# Tuning a nanobody against a Corynebacterium DUF4298 protein

The target is a DUF4298 domain-containing protein from Corynebacterium.

Target sequence: MDLPERIPLNDARLARITRTNATLENLPEQLEEAWGELAPLIEYYETGWSGDMQNYPDAQFGVLSEDGVWNEMGRFYQAVKEIAAVSARIVREYQNGGESSGEG

Starting nanobody, numbered sequentially along the chain: DVQLVESGGGLVQAGGSLRLSCAASGFTLIDYDMYWGRQAPGKGREWVSGIIGDISLKAYASSVKGRFTISRDNAKNTLYLQMNNLKPEDTALYYCAKRDVRNPESDYWGQGTQVTVSS

A model of the two together, with the target as the first chain:
Amino acid sequence: MDLPERIPLNDARLARITRTNATLENLPEQLEEAWGELAPLIEYYETGWSGDMQNYPDAQFGVLSEDGVWNEMGRFYQAVKEIAAVSARIVREYQNGGESSGEG
Amino acid sequence: DVQLVESGGGLVQAGGSLRLSCAASGFTLIDYDMYWGRQAPGKGREWVSGIIGDISLKAYASSVKGRFTISRDNAKNTLYLQMNNLKPEDTALYYCAKRDVRNPESDYWGQGTQVTVSS
Repeated sequence: MDLPERIPLNDARLARITRTNATLENLPEQLEEAWGELAPLIEYYETGWSGDMQNYPDAQFGVLSEDGVWNEMGRFYQAVKEIAAVSARIVREYQNGGESSGEG
Repeated sequence: DVQLVESGGGLVQAGGSLRLSCAASGFTLIDYDMYWGRQAPGKGREWVSGIIGDISLKAYASSVKGRFTISRDNAKNTLYLQMNNLKPEDTALYYCAKRDVRNPESDYWGQGTQVTVSS
């Protein structure tokens, strides 16, 4: 059987995107759940954190580190910002498939 | 080339104020998480204050919260640390750093500026 190599190559691509799509379908809920954890943590940082740092200097919790909350705020924001930018570009590619962007 | 140049350090009496500057070149400051750290003689590096990317989310070490203010001037590509009510324990080499979010061990630091607070 002499199949063109384009068939198995693109079948492998289909298999990979099929698996990726299952992951992508779960991502919005995962982001909402992560935000649901981070938002109250930010509020704690703005309210009770300073007092707890003062009052419990010997406590061994990561949340009572000087930069732990700040680090994770930055990591989450950067990740979400990158996801948003890439997603927006891909959506534009779909919408512009075969179309000219000749409107000024 | 990435470059961070700190200035504004010096000798000041307890209770005094200083404003540190960190002039950035080779990258746009607003695109990165930036922070100030300090190192006293014989001590490890201590994170002091940070600012996240293109938003105004700011954070401070508990020992400086209420006394220090981090800010930036995007037009000058410069990060600032306003230090008020300085204490002798604030004496240190102060440096600014550009956060590498994907590889924290590769953060880029400036050379630093010395702050000395006398009693």

The structures and outcomes here are all computed predictions, with no measurements behind them.

## Around target Tyr45 and Trp70

The nanobody's Ala59, in CDR2, rests against target Tyr45 and Trp70. What does the mutation A59L do?

Prediction: The mutant ranks higher than the start and becomes the working design. Leu59 keeps both contacts and reaches target Val69, probably filling hydrophobic space that alanine leaves empty. Binder Lys65 gains contact with target Tyr45 but loses a hydrogen bond to target Ser50.

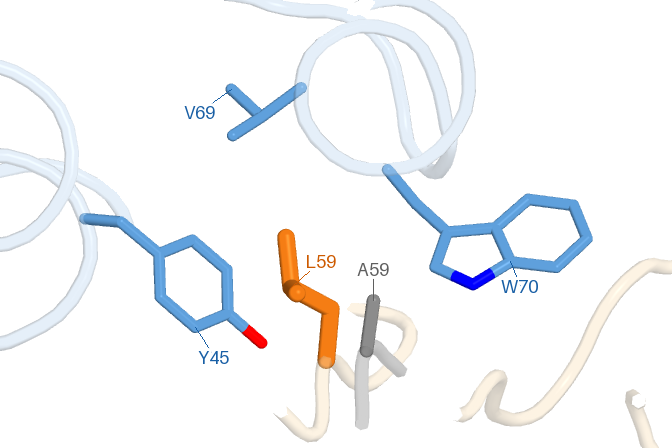
A59L, with the old side chain gray, the new one orange, and target Tyr45, Val69 and Trp70 blue. In every panel, a dashed line is a polar contact in that particular model; the description keeps to bonds found in a majority of the models.

Binder Ile52 lies against target Trp70, Met73, Gly74 and Tyr77, while binder Arg102 forms a salt bridge with target Glu82. What if both change along with Leu59, in I52Q/L59Y/R102D?

Prediction: This mutant falls far behind, with no reliable bound arrangement. Lost hydrophobic packing, crowding and charge repulsion could each contribute.

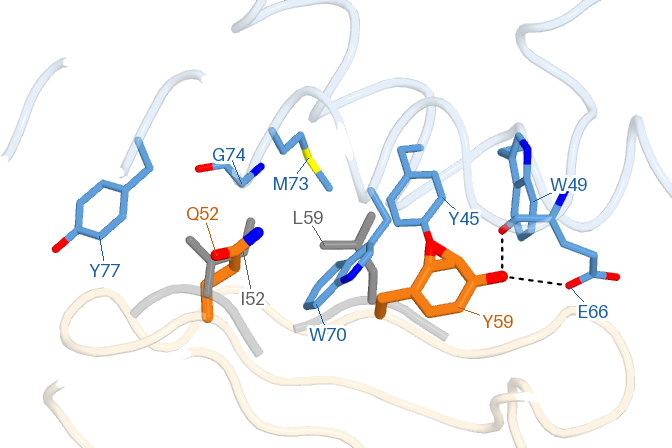
L59Y and I52Q among target residues including Tyr45, Trp70, Met73 and Tyr77.

In CDR1, binder Tyr35 leans on target Trp70. How does Y35R fare?

Prediction: It ranks lower. Its placement is uncertain, but a flexible, charged arginine may be a poor substitute for an aromatic ring beside tryptophan.

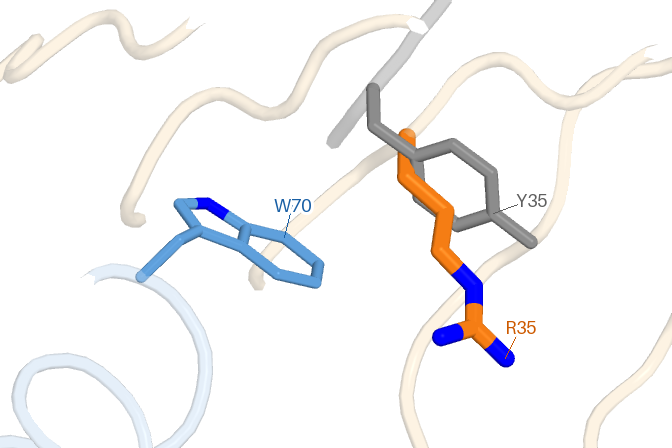
Y35R beside target Trp70.

## Along the target helix from Trp70 to Glu82

Binder Ile55 touches target Tyr77, and binder Arg102 pairs with target Glu82. What follows from I55L/R102H?

Prediction: The ranking is essentially unchanged, so neither mutation is kept. Leu55 still meets target Tyr77, and His102 lies against target Glu82 and hydrogen-bonds to it, perhaps standing in for the salt bridge.

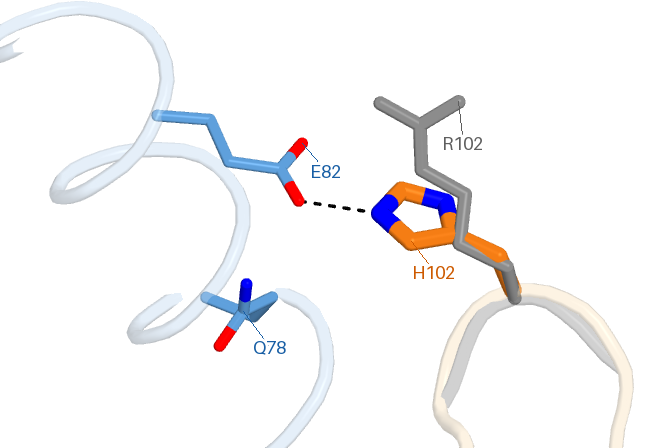
R102H with target Gln78 and Glu82.

Binder Arg99, in CDR3, joins Tyr35 against target Trp70 and hydrogen-bonds to target Asn71, whereas binder Lys58 has no lasting target contact. Where does Y35L/K58G/R99Y land?

Prediction: It ranks far lower and cannot be placed with confidence. Replacing two partners of target Trp70 is a plausible cause, though the mutations cannot be judged separately.

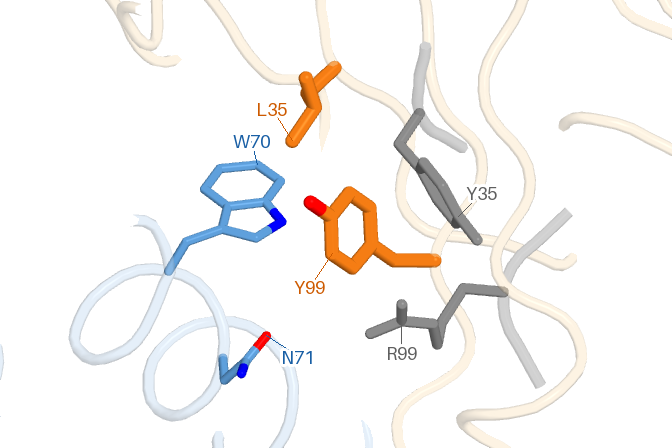
R99Y and Y35L with target Trp70 and Asn71.

Binder Asp54 touches target Tyr77 and hydrogen-bonds to it. What is the effect of D54T?

Prediction: The mutant comes out about level, and Asp54 stays. Thr54 hydrogen-bonds to the same tyrosine through both backbone and side chain, suggesting that a negative charge is unnecessary here.

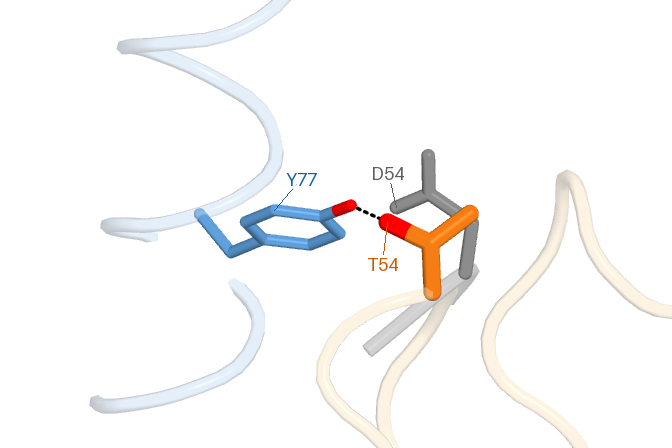
D54T next to target Tyr77.

Binder Asp33 only grazes target Trp70 and Gly74. What happens with D33N/L59A/R99Y, which also replaces the leucine on target Val69 and the arginine bonded to target Asn71?

Prediction: The modelled interaction gets weaker. Asn33 settles against target Trp70 and Gly74, bonding to the latter's backbone, but Ala59 loses target Val69, and Tyr99 trades the arginine's contacts for target Arg75. Binder Tyr60 and Lys65 also lose hydrogen bonds to target Tyr45. Together, the losses seem to outweigh the gains.

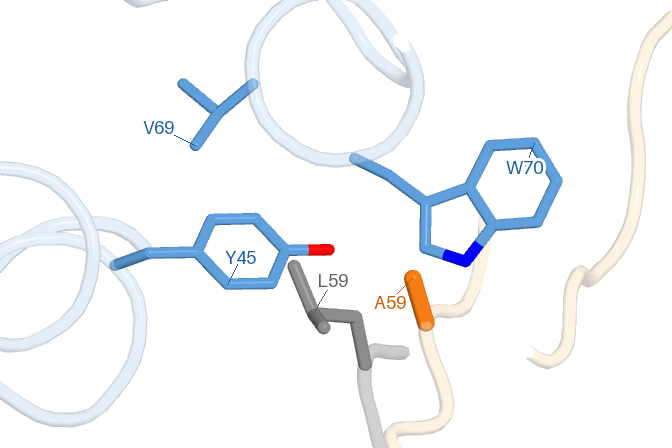
L59A with target Tyr45, Val69 and Trp70.

Binder Ile51 makes only glancing contact with target Trp70, and binder Ile55 sits on target Tyr77. How does I51T/I55V compare?

Prediction: It comes out ahead, and both mutations join the working design. Thr51 makes a backbone hydrogen bond to target Trp70, Val55 stays on target Tyr77, and binder Leu59 now also reaches target Met73. CDR2 may seat more closely, though neither mutation can be credited alone.

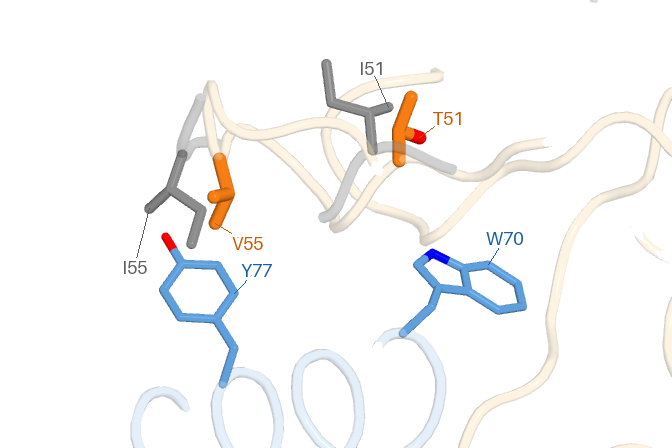
I55V and I51T with target Trp70 and Tyr77.

## Binder side chains facing target Trp70

Binder Leu59 now contacts target Tyr45, Val69, Trp70 and Met73. What does L59A do by itself?

Prediction: The mutant ranks lower. Ala59 retains only target Tyr45 and Trp70, and binder Ala61 and Lys65 let go of target Glu66 and Tyr45, respectively. This supports the idea that leucine's reach steadies the surrounding interface.

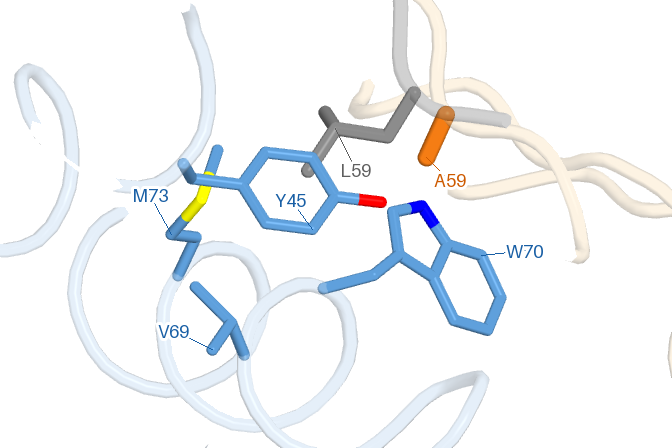
L59A with target Tyr45, Val69, Trp70 and Met73.

Binder Gly50 just brushes target Trp70, while binder Arg99 engages target Trp70 and Asn71. What comes of G50F/R99V?

Prediction: It drops far behind, without a dependable pose. Phenylalanine may not fit where glycine was, and valine cannot supply arginine's side-chain hydrogen bond. Either could be responsible.

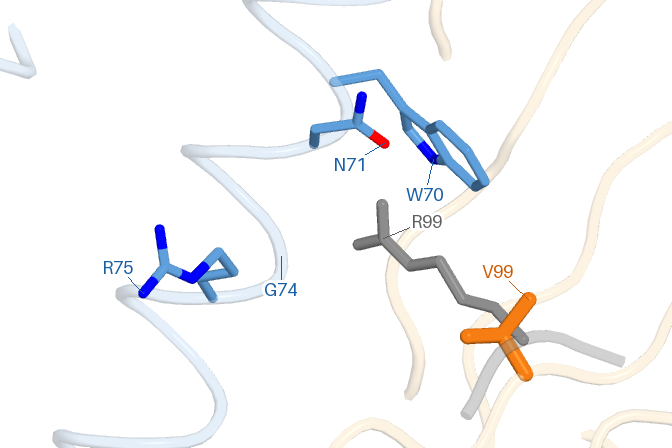
R99V laid onto the earlier design's pose, with target Trp70, Asn71, Gly74 and Arg75.

And R99M alone, which swaps that partner of target Trp70 and Asn71 for a long, uncharged side chain?

Prediction: The modelled interaction gets much weaker, and no convincing complex emerges. Length alone appears insufficient, so arginine's charged, hydrogen-bonding tip probably matters.

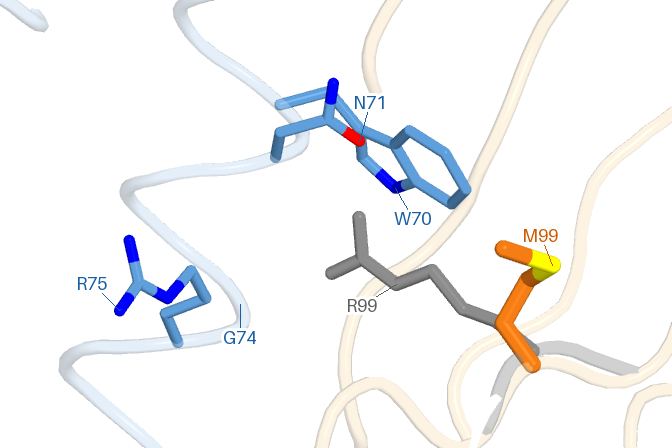
R99M overlaid on the earlier design's pose, with target Trp70, Asn71, Gly74 and Arg75.

What about G50D, which changes only the binder glycine skimming target Trp70?

Prediction: It ranks far lower, and its position on the target is unresolved. There may be no room for a side chain, or burying a charge may be costly.

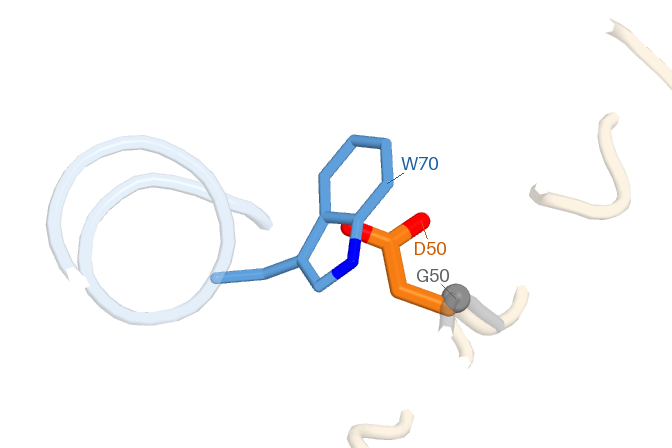
G50D laid onto the earlier design's pose, beside target Trp70.

## Across the interface, from target Glu46 to Glu82

Binder Leu57 rests on target Glu46 and Met73, binder Asp33 hardly meets target Trp70 and Gly74, and binder Arg102 bridges to target Glu82. How does D33S/L57M/R102K turn out?

Prediction: The modelled interaction gets stronger, and all three mutations enter the working design. Met57 keeps leucine's contacts and adds target Ile42 and Tyr45, Ser33 remains peripheral, and Lys102 preserves the salt bridge. Methionine's longer, flexible chain is a plausible explanation, but no mutant isolates it.

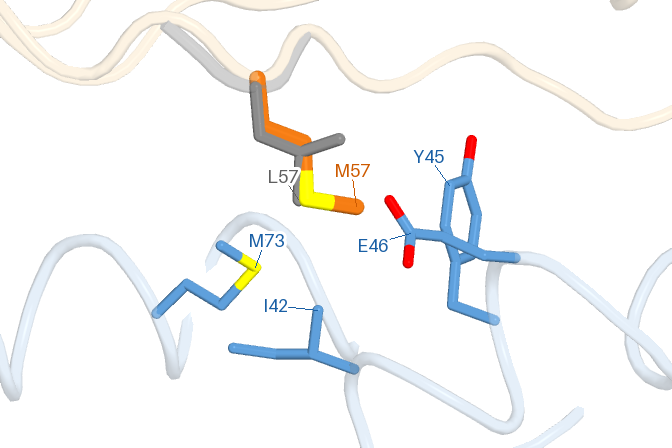
L57M with target Ile42, Tyr45, Glu46 and Met73.

Binder Gly50 still skirts target Trp70, and binder Arg99 still holds target Trp70 and Asn71. Where does G50V/R99I rank?

Prediction: It lands far below the working design, with no trustworthy pose. Crowding at position 50 and a missing polar tip at 99 would both fit the earlier mutants.

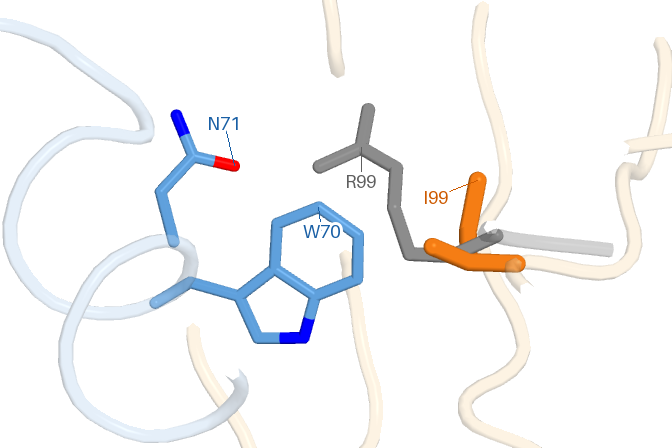
R99I overlaid on the earlier design's pose, with target Trp70 and Asn71.

The nanobody's Tyr35 and Arg99 press against target Trp70, to which binder Thr51 makes a backbone hydrogen bond. What does Y35N/T51I/R99A bring?

Prediction: The mutant comes out far behind, and how it would sit is unclear. Changing so many partners of that tryptophan probably strips away its packing.

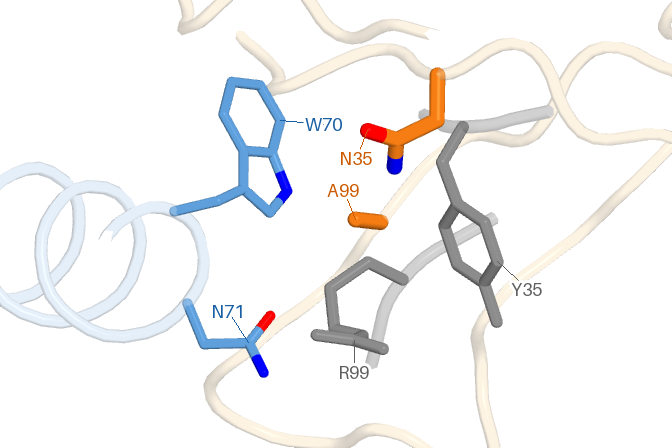
R99A and Y35N with target Trp70 and Asn71.

Binder Leu59 sits among target Tyr45, Val69, Trp70 and Met73, with target Glu46 nearby. What is the result of L59K?

Prediction: The modelled interaction gets much weaker. Lys59 forms a salt bridge with target Glu46 but loses target Val69, and binder Met57 parts from target Ile42, Tyr45 and Glu46. The new charge pair apparently cannot repay the lost packing.

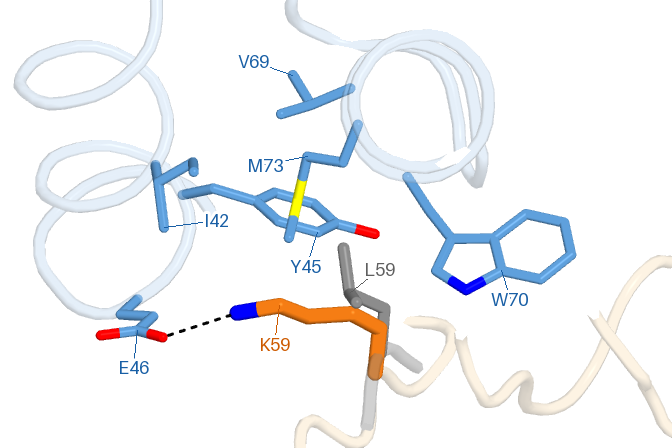
L59K with target Ile42, Tyr45, Glu46, Val69, Trp70 and Met73.

## The whole interface

The best design overall carries D33S/I51T/I55V/L57M/A59L/R102K. It ranks far higher than the start, and its interface is predicted with moderate confidence.

Final sequence: DVQLVESGGGLVQAGGSLRLSCAASGFTLIDYSMYWGRQAPGKGREWVSGTIGDVSMKLYASSVKGRFTISRDNAKNTLYLQMNNLKPEDTALYYCAKRDVKNPESDYWGQGTQVTVSS

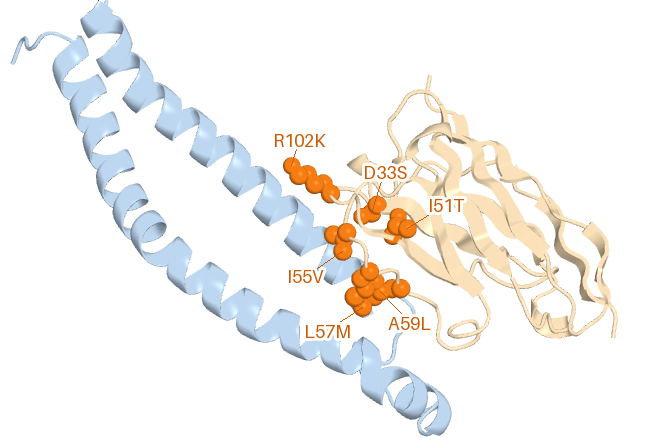
The final complex, with the target pale blue, the binder pale orange and side chains that differ from the start as orange spheres.

The predictions favor a binder that surrounds target Trp70, using aromatic Tyr35 and Trp47, hydrophobic Ile52, tiny Gly50, and Arg99, which also hydrogen-bonds to target Asn71. Of these, Trp47 is never varied and Ile52 never alone. The neighboring patch of target Tyr45, Val69 and Met73 favors leucine at binder position 59 over alanine or lysine. Binder Met57 extends that packing, although it, like Thr51 and Val55, is supported only in combination. The nanobody's framework adds hydrogen bonds from Tyr60, Ser62 and Lys65.

The edges look more tolerant. Target Tyr77 accepts aspartate or threonine at binder position 54 and various branched hydrophobic residues at 55, while target Glu82 accepts arginine, lysine or histidine at binder position 102.

The predictions argue against enlarging binder Gly50, replacing Tyr35 or Arg99, shrinking Leu59, or trading its hydrophobic packing for a salt bridge.